# Substitutions in a nanobody directed at a *Robbsia andropogonis* thioesterase

The target was a thioesterase from *Robbsia andropogonis*.

Target sequence: MDAYGHVNNSMYFVYMDQLRILWLESLGLQRPVGQGPAVVNAFMNYRRQLIYPADIICTLYAKPPGRSSMNTRFDVRRQDQPDVVVSDGGATVVWTDYALGQSVPLPDALRARLPAPLA

Starting nanobody (VHH), numbered sequentially along the chain: QVQLQESGGGLVQAGGSLRLSCAASGSPVSNYRMGWYRQAPGKQRELVAVINGGRINYADSVKGRFTISRDNAKNTVYLQMDSLRPEDTAVYYCNALLIGYNAIMYWGQGTQVTVSS

Structure prediction before any mutation:
């Protein structure tokens, strides 16, 4: 929260990152040692200021995945104005072998929880 | 969707106690991972306590002093805060997390806790 009672713009990235981490943890994935998600791109559009106190809803969506990647989208709304998007954004996550610095296929268990690709 | 209303904050002397309440409406609290977070001025928001099903976890800084609980009949989550210290001063937020194909996180508007020395 900034000195003027507004939600700091960087806090929206914190909300997005937090929700993504909690979502991934909820899947109970068995991660091979040295492999995991890497955020390679993230963005945020600040449409309206959010003034405290405020009840908010943060939503994370996954889009159909690629071989090694998943695109997520994120928005924030006031609970009392659910039709009005305060901020929206997204992130691209690539499953990575950290030692090799290379992308690897998404784990099958993660892929099973994502929307199906179009044929 | 769930609406969250925090209450119970206020000014208290060091060593004192407060109980925060998070009254929920629109959906049962038992459907969510429920949590308390806090944000002190100039600090990032941090997890204090979480209850998910029968599992409870606390931040190290509050273990033994704070207790999270849930009353499904009243659709309310509580944070009992004992042995309060000036460093516990913060805005405390109730949080509900719902996970399915999408993940949805609800935040209350917060309640101020001020612990005087």
């Amino acid at each position: 929260m900034d000195a003027y009672g507004h939600v700091n713009n960087s806090m929206y990235f914190v909300y997005m990152d937090q929700l993504r981490i909690l979502w991934l943890e909820s899947l109970g994935l068995q991660r091979p040692v040295g492999q995991g998600p890497a955020v390679v791109n993230a963005f945020m559009n600040y449409r309206r200021q959010l003034i405290y106190p405020a009840d908010i809803i943060c939503t994370l969506y996954a889009k159909p995945p690629g071989r090694s990647s998943m695109n997520t989208r994120f928005d924030v709304r006031r609970q009392d104005q659910p039709d009005v998007v305060v901020s929206d954004g997204g992130a691209t996550v690539v499953w990575t072998d950290y030692a090799l610095g290379q992308s690897v296929p998404l784990p099958d268990a993660l892929r099973a929880r994502l929307p199906a690709p179009l044929a | 969707q769930v609406q969250l209303q925090e209450s119970g904050g206020g000014l208290v002397q060091a060593g004192g106690s407060l109980r925060l309440s998070c009254a929920a409406s629109g959906s049962p609290v038992s459907n969510y991972r429920m949590g308390w977070y806090r944000q002190a001025p100039g600090k990032q928001r941090e997890l204090v306590a979480v209850i998910n099903g029968g599992r409870i976890n606390y931040a190290d800084s509050v273990k033994g002093r704070f207790t999270i609980s849930r009353d499904n009949a009243k659709n309310t989550v509580y944070l009992q805060m004992d042995s309060l210290r000036p460093e516990d001063t913060a805005v405390y937020y109730c949080n509900a997390l719902l996970i399915g194909y999408n993940a949805i996180m609800y935040w209350g508007q917060g309640t101020q806790v001020t612990v005087s020395s």

All structures and binding effects described here were computed, and none was measured.

## Round 1: A103S

For binding to the target, A103S in the binder's CDR3 loop was predicted to be detrimental. Neither the starting design nor the variant could be placed reliably on the target, so no contact explained the cost of the added hydroxyl. The starting design was retained.

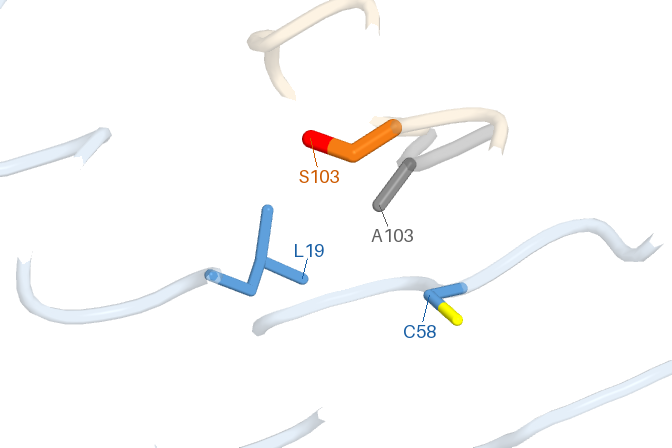
A103S near target Leu19 and Cys58, with the old binder laid onto the new pose, the old side chain in gray, the new one in orange and target residues in blue. Throughout, dashed lines are the polar contacts of just the one model drawn; a bond that most other predictions lack is treated as absent in the text.

## Round 2: R33I/N102R/A103F

When R33I/N102R/A103F was modeled, the complex was destabilized relative to the starting design. The set removed a positive charge from CDR1 and added a positive charge and an aromatic ring to CDR3. The binding mode remained uncertain, leaving the loss unexplained, and the set was dropped.

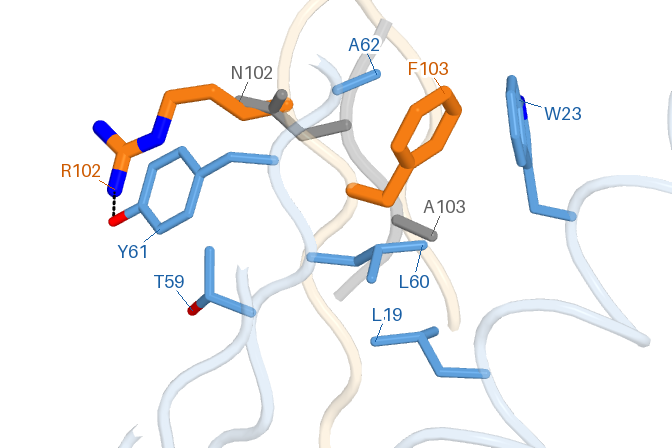
A103F and N102R with target Leu19, Trp23 and Thr59 to Ala62.

## Round 3: L97F/A103W/M105K

The binder bearing L97F/A103W/M105K was predicted to engage the target less tightly than the starting design did. Two aromatic rings and a lysine in CDR3 produced no well-defined complex from which to infer a cause. None of these substitutions was kept.

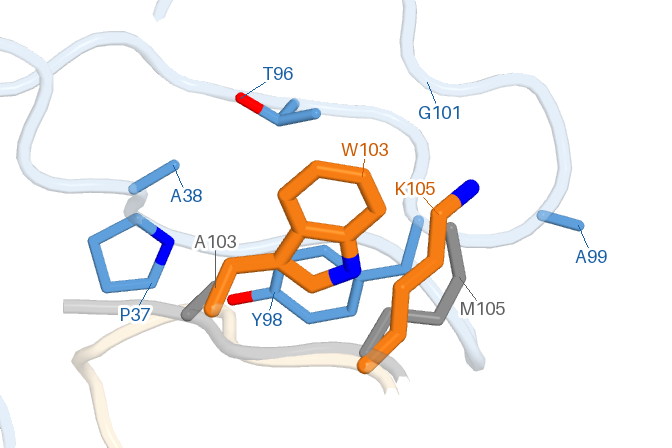
A103W and M105K near target Pro37, Ala38, Thr96 and Tyr98, with the old binder laid onto the new pose.

## Round 4: N102L

Grafting N102L onto the starting design loosened its predicted grip on the target. Exchanging a polar CDR3 amide for a hydrophobic side chain of similar size left the binder's placement unresolved, with no dependable contacts to compare. Asn102 was retained.

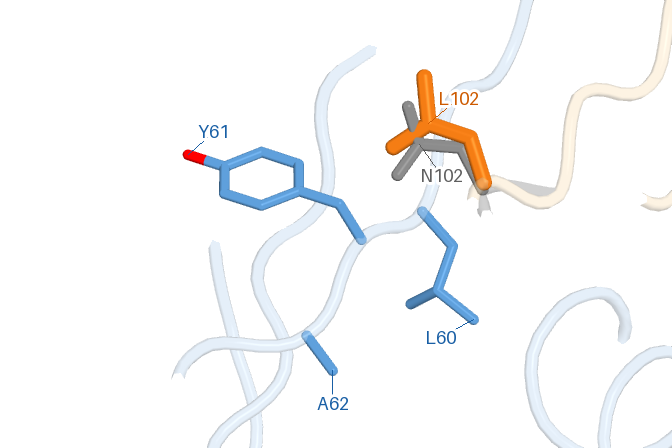
N102L with target Leu60, Tyr61 and Ala62.

## Round 5: A103R

Here A103R lowered predicted binding. The long, positively charged side chain, like serine at the same CDR3 position, gave no reliable complex to interpret. The starting sequence remained the best design so far.

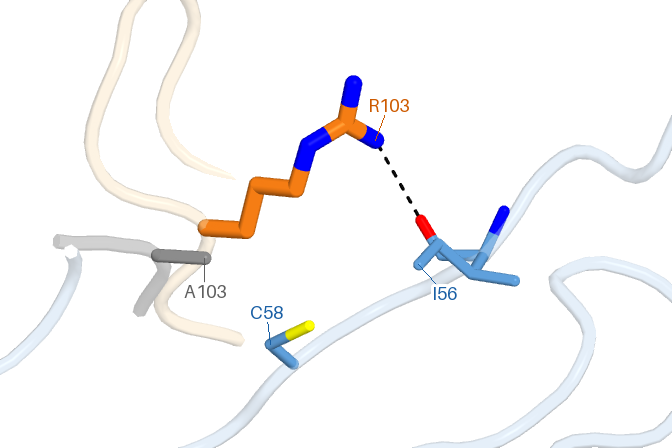
A103R near target Ile56 and Cys58, with the old binder laid onto the new pose.

## Round 6: I99L/G100S/I104Y

With I99L/G100S/I104Y installed, the nanobody was predicted to be an inferior binder. These CDR3 substitutions shifted a side-chain branch, replaced a flexible glycine and introduced a phenol ring. The interface was again too uncertain to show which mattered, and all were discarded.

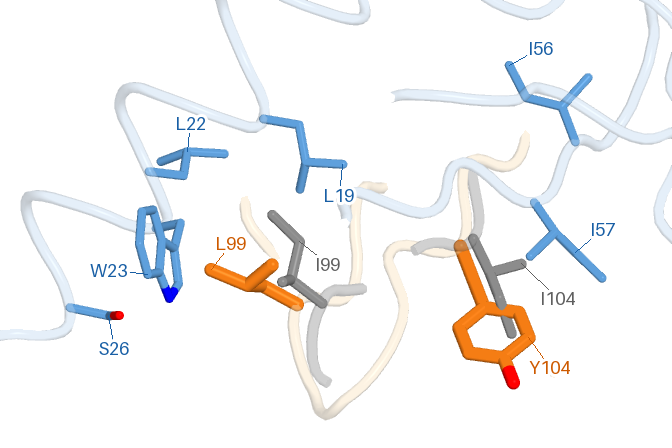
I99L and I104Y near target Leu19, Leu22, Trp23, Ser26, Ile56 and Ile57, with the old binder laid onto the new pose.

## Round 7: Y101E

For binding to the target, Y101E was predicted to be strongly beneficial. With a carboxylate in place of this CDR3 aromatic ring, the binder adopted a well-defined position for the first time. Binder Leu97 rested on target Leu22, while binder Ala103 and Met105 formed backbone hydrogen bonds with target strand residues Leu60 and Cys58, respectively.

Glu101 itself made no persistent contact, so its own interactions did not explain the gain. It may have acted through loop conformation or longer-range electrostatics. The Y101E variant became the best design so far.

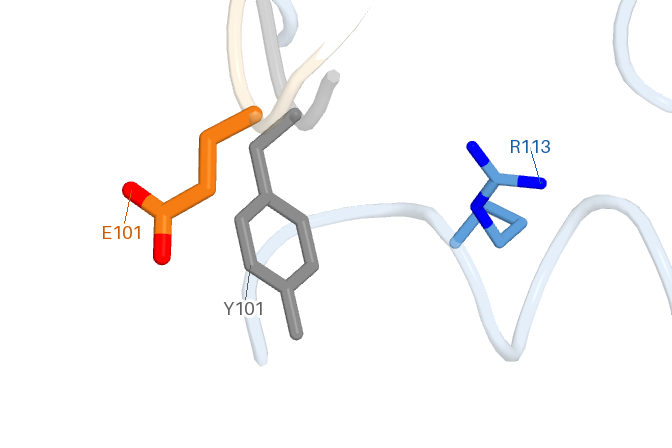
Y101E with target Arg113.

## Round 8: R33Y/G100L/E101F

When R33Y/G100L/E101F was modeled on the Y101E design, the complex was greatly destabilized. Binder Arg33 in CDR1 had only grazed target Leu22, and Gly100 and Glu101 in CDR3 had lacked stable partners, yet the variant lost its defined binding mode. Returning an aromatic ring to position 101 plausibly undid the previous gain, although the other substitutions could also have contributed. The set was rejected.

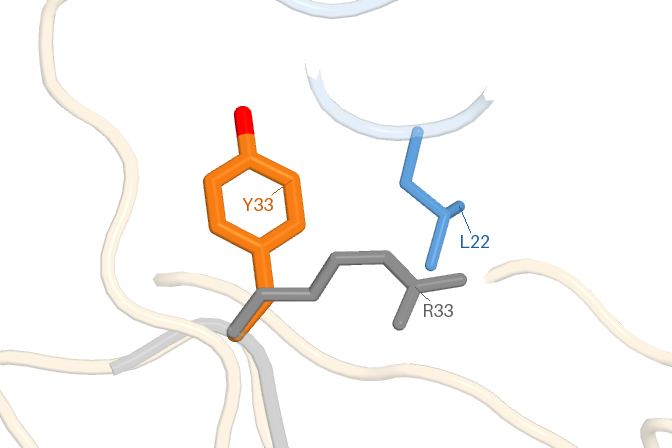
R33Y near target Leu22, with the variant laid onto the earlier design's pose.

## Round 9: A103S

The binder bearing A103S, now alongside Glu101, was predicted to engage the target far less tightly than the best design so far. In addition to its backbone bond to target Leu60, binder Ala103 had nestled against target helix residues Leu19 and Trp23. With serine, the binder could no longer be placed reliably. A hydroxyl may have been poorly accommodated on that nonpolar patch, at least in this CDR3 sequence, and Ala103 was retained.

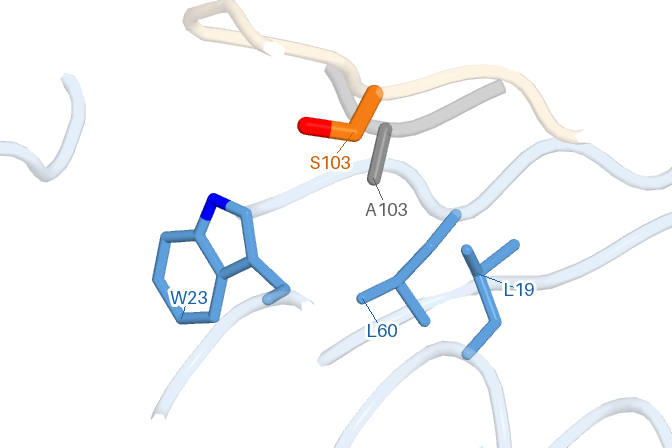
A103S near target Leu19, Trp23 and Leu60, with the variant laid onto the earlier design's pose.

## Round 10: L97Y/G100L/E101Y

Grafting L97Y/G100L/E101Y onto the best design so far sharply loosened its predicted grip. Binder Leu97 had lain against target Leu22, whereas the variant had no dependable interface. Tyrosine might have crowded that site, but the set also replaced Gly100 and reversed the favorable Y101E, so no single CDR3 substitution could be blamed. None was carried forward.

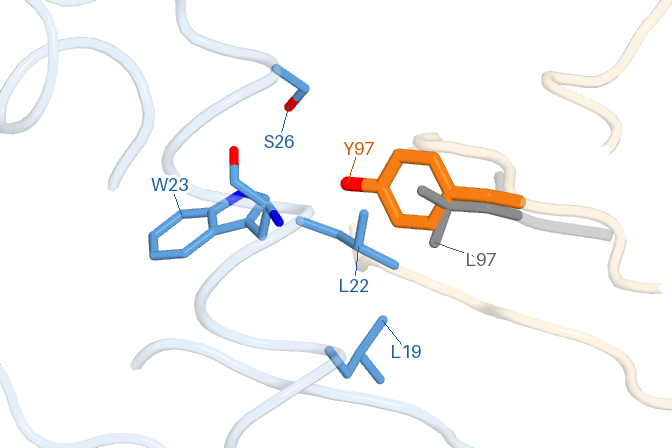
L97Y with target Leu19, Leu22, Trp23 and Ser26.

## Round 11: E101Y/N102I/M105I

Here E101Y/N102I/M105I greatly lowered predicted binding. In CDR3, Asn102 had contacted target Tyr61, and Met105 had packed against target Leu19 and Cys58 while pairing with the Cys58 backbone. No defined complex survived the change. Restoring Tyr101 was a plausible cause, and β-branched isoleucine may also have fitted less well than flexible methionine. The Y101E design was kept.

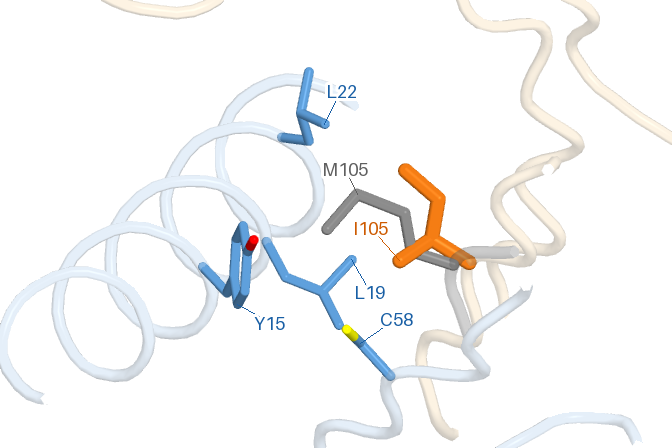
M105I with target Tyr15, Leu19, Leu22 and Cys58.

## Round 12: L97I/A103S/I104T

With L97I/A103S/I104T installed in CDR3, the nanobody was predicted to be a superior binder. Ile97 preserved the hydrophobic contact with target Leu22. Ser103 kept the backbone hydrogen bond to target Leu60 but gave up alanine's packing against Leu19 and Trp23. Thr104, like the isoleucine before it, only brushed target Cys58 and Thr59, and it traded a glancing contact with Ile57 for one with Leu19.

Elsewhere, binder Arg33 settled against target Leu22, binder Ile99 exchanged target Ser26 for Leu22, and framework Tyr37 gained a hydrogen bond to target Gln18. Closer packing around Leu22 may have produced the gain, although no substitution could be credited individually. Because A103S alone had been harmful, its effect appeared to depend on the accompanying changes. All three were carried forward.

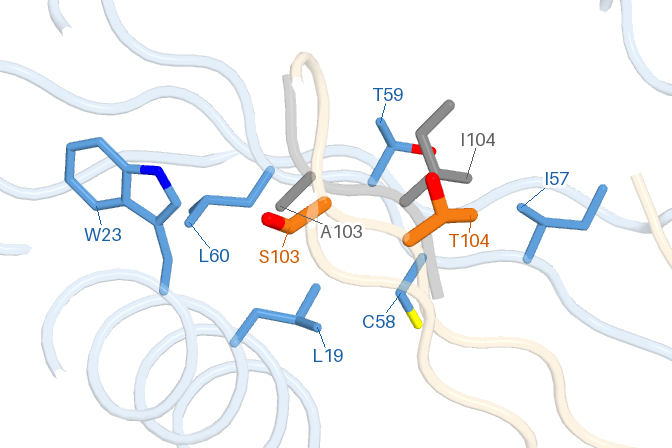
A103S and I104T with target Leu19, Trp23 and Ile57 to Leu60.

## Round 13: N52D/G54D/N102P

For binding to the target, N52D/G54D/N102P was predicted to be beneficial. Binder positions 52 and 54, in CDR2, made no lasting contact before or after the change. In CDR3, Asn102 had only skimmed target Thr59, Leu60 and Tyr61, whereas Pro102 packed against Thr59 and Tyr61.

Proline restricts the backbone and often sits well against aromatic rings, so it may have steadied the loop beside the target strand. An indirect contribution from the two new negative charges could not be excluded. This variant became the best design so far.

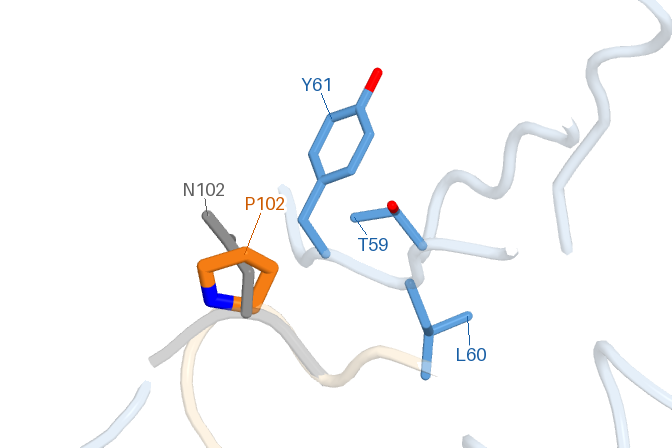
N102P with target Thr59, Leu60 and Tyr61.

## Round 14: I99W

When I99W was modeled, the complex was destabilized. Ile99 in CDR3 had contacted target Leu22 and Trp23, and tryptophan extended that footprint to Leu19 and Ser26. Binder Gln3 and Ile97 gained contacts with target Gln79 and Leu19, respectively, but binder Gln44 lost target Met11 and binder Met105 lost target Gln18. The larger ring may have shifted the binder enough to outweigh the added local packing. Ile99 was retained.

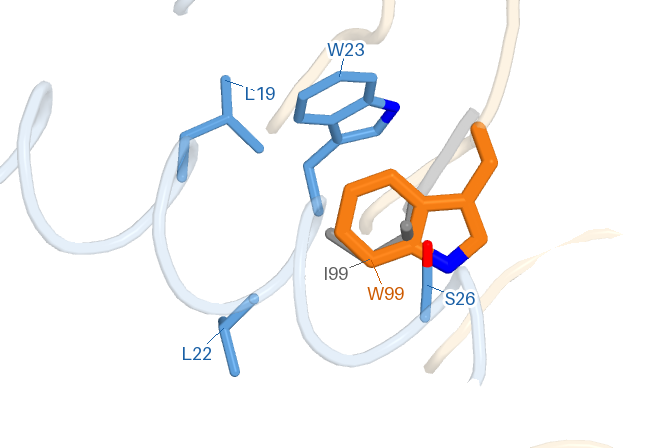
I99W with target Leu19, Leu22, Trp23 and Ser26.

## Round 15: E101Y/T104R/M105F

The binder bearing E101Y/T104R/M105F was predicted to engage the target far less tightly than the best design so far. In that design's CDR3, Glu101 formed a salt bridge with target Arg113, Thr104 lay against target Thr59, and Met105 sat among target Tyr15, Gln18, Leu19 and Cys58. The variant had no reliable placement and was rejected. Tyrosine could not supply the salt bridge, and the larger residues at 104 and 105 may have crowded the interface, but these effects were not separated.

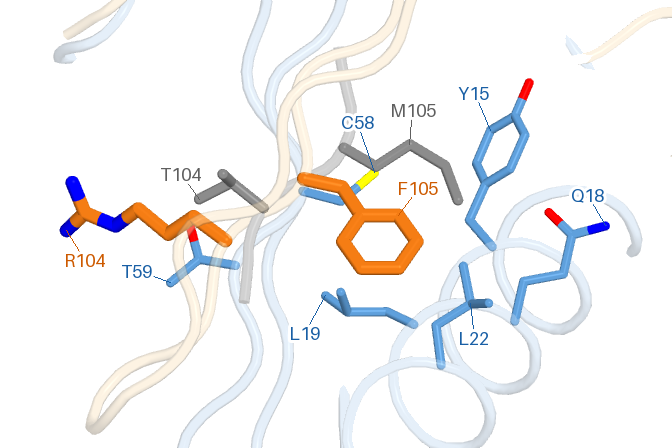
M105F and T104R with target Tyr15, Gln18, Leu19, Leu22, Cys58 and Thr59.

## Round 16: G100L

Grafting G100L onto the best design so far severely loosened its predicted grip. Gly100 in CDR3 had made only marginal contact with target Trp23, so lost packing did not explain why the binding mode became undefined. Glycine permits backbone angles that other residues disfavor, and the loop may have needed that freedom. This reading was consistent with the losses in rounds 6, 8 and 10, where it was also replaced. Gly100 was kept.

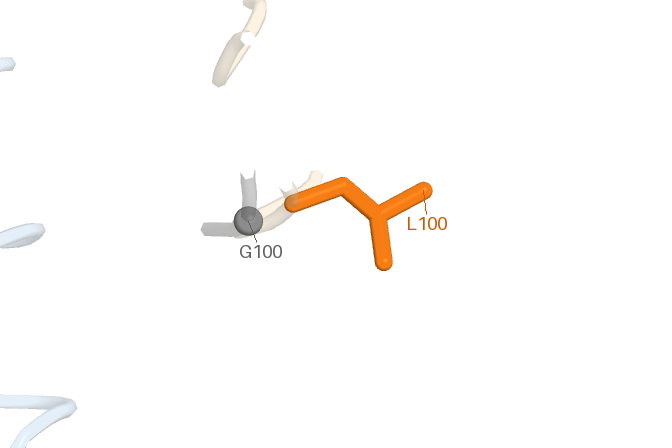
G100L, with no target residue close enough to be drawn.

## Round 17: I97N

Here I97N lowered predicted binding by a large margin. Asn97 in CDR3 still reached target Leu22, but binder Arg33 and Ile99 no longer packed there, and binder Gln44 lost target Met11. New contacts from binder Gln3 to target Gln79 and from binder Ser103 to target Leu19 did not compensate. A polar amide probably disrupted the nonpolar cluster around Leu22, and the substitution was discarded.

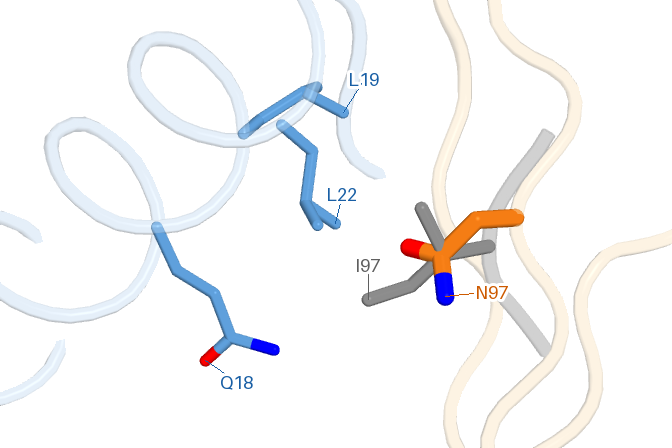
I97N with target Gln18, Leu19 and Leu22.

## Round 18: I97G

With I97G installed, the nanobody was predicted to be a far inferior binder. Removing this CDR3 side chain abolished its contact with target Leu22. The hydrogen bond from binder Tyr37 to target Gln18 also disappeared, as did the packing of binder Gln44 and Thr104 against target Met11 and Thr59, respectively. Only a contact from binder Ile99 to target Ser26 was gained. Together with I97N, this suggested that aliphatic bulk at position 97 supported the wider interface. Ile97 was retained.

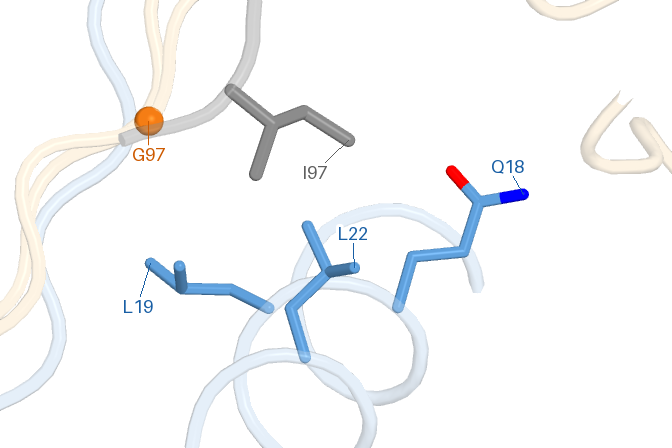
I97G with target Gln18, Leu19 and Leu22.

## Final design

The best design overall came from round 13 and carried N52D/G54D/L97I/Y101E/N102P/A103S/I104T. It was predicted to bind far better than the starting nanobody, through a confidently modeled interface.

Final sequence: QVQLQESGGGLVQAGGSLRLSCAASGSPVSNYRMGWYRQAPGKQRELVAVIDGDRINYADSVKGRFTISRDNAKNTVYLQMDSLRPEDTAVYYCNAILIGEPSTMYWGQGTQVTVSS

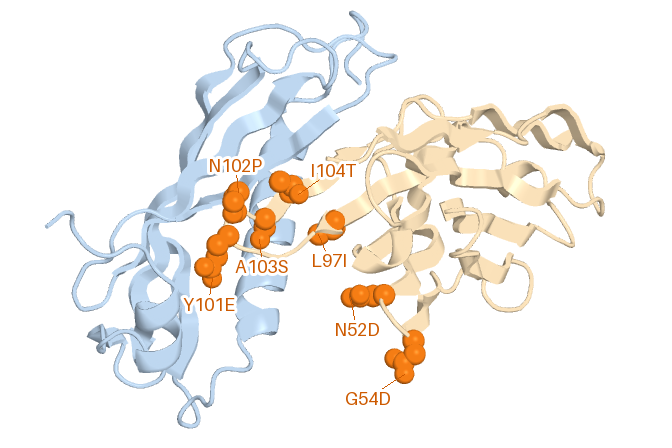
The whole final complex, with the target in pale blue, the binder in pale orange and the side chains that differ from the start as orange spheres.

## What the target wants from a binder

The predictions favored a binder that ran alongside the target strand from Ile56 to Tyr61 while covering the neighboring helix with nonpolar side chains. Binder Ser103, Met105 and Trp107 made backbone hydrogen bonds with target Leu60, Cys58 and Ile56, respectively, and binder Pro102, Thr104 and Tyr106 packed along the same strand. On the helix, medium-sized aliphatic residues at binder positions 97 and 99 suited target Leu22 and Trp23, while binder Met105 covered target Tyr15 and Leu19. The framework added hydrogen bonds from Tyr37, Arg45 and Gln109 to target Gln18, Tyr52 and Asp55, respectively.

Within CDR3, the models preferred glycine at 100 and glutamate at 101, which ultimately paired with target Arg113. Position 103 favored a small residue, with serine succeeding only alongside Ile97 and Thr104. Pro102 and the CDR2 aspartates were likewise supported only as a group.

The predictions argued against asparagine or glycine at binder position 97, tryptophan at 99, leucine at 100 and an aromatic residue at 101. Replacing Met105 or placing aromatic rings at 97, 103 or 104 also accompanied weaker predicted binding, though only in combination with other substitutions. Overall, the models favored compact side chains and preserved strand pairing over added bulk.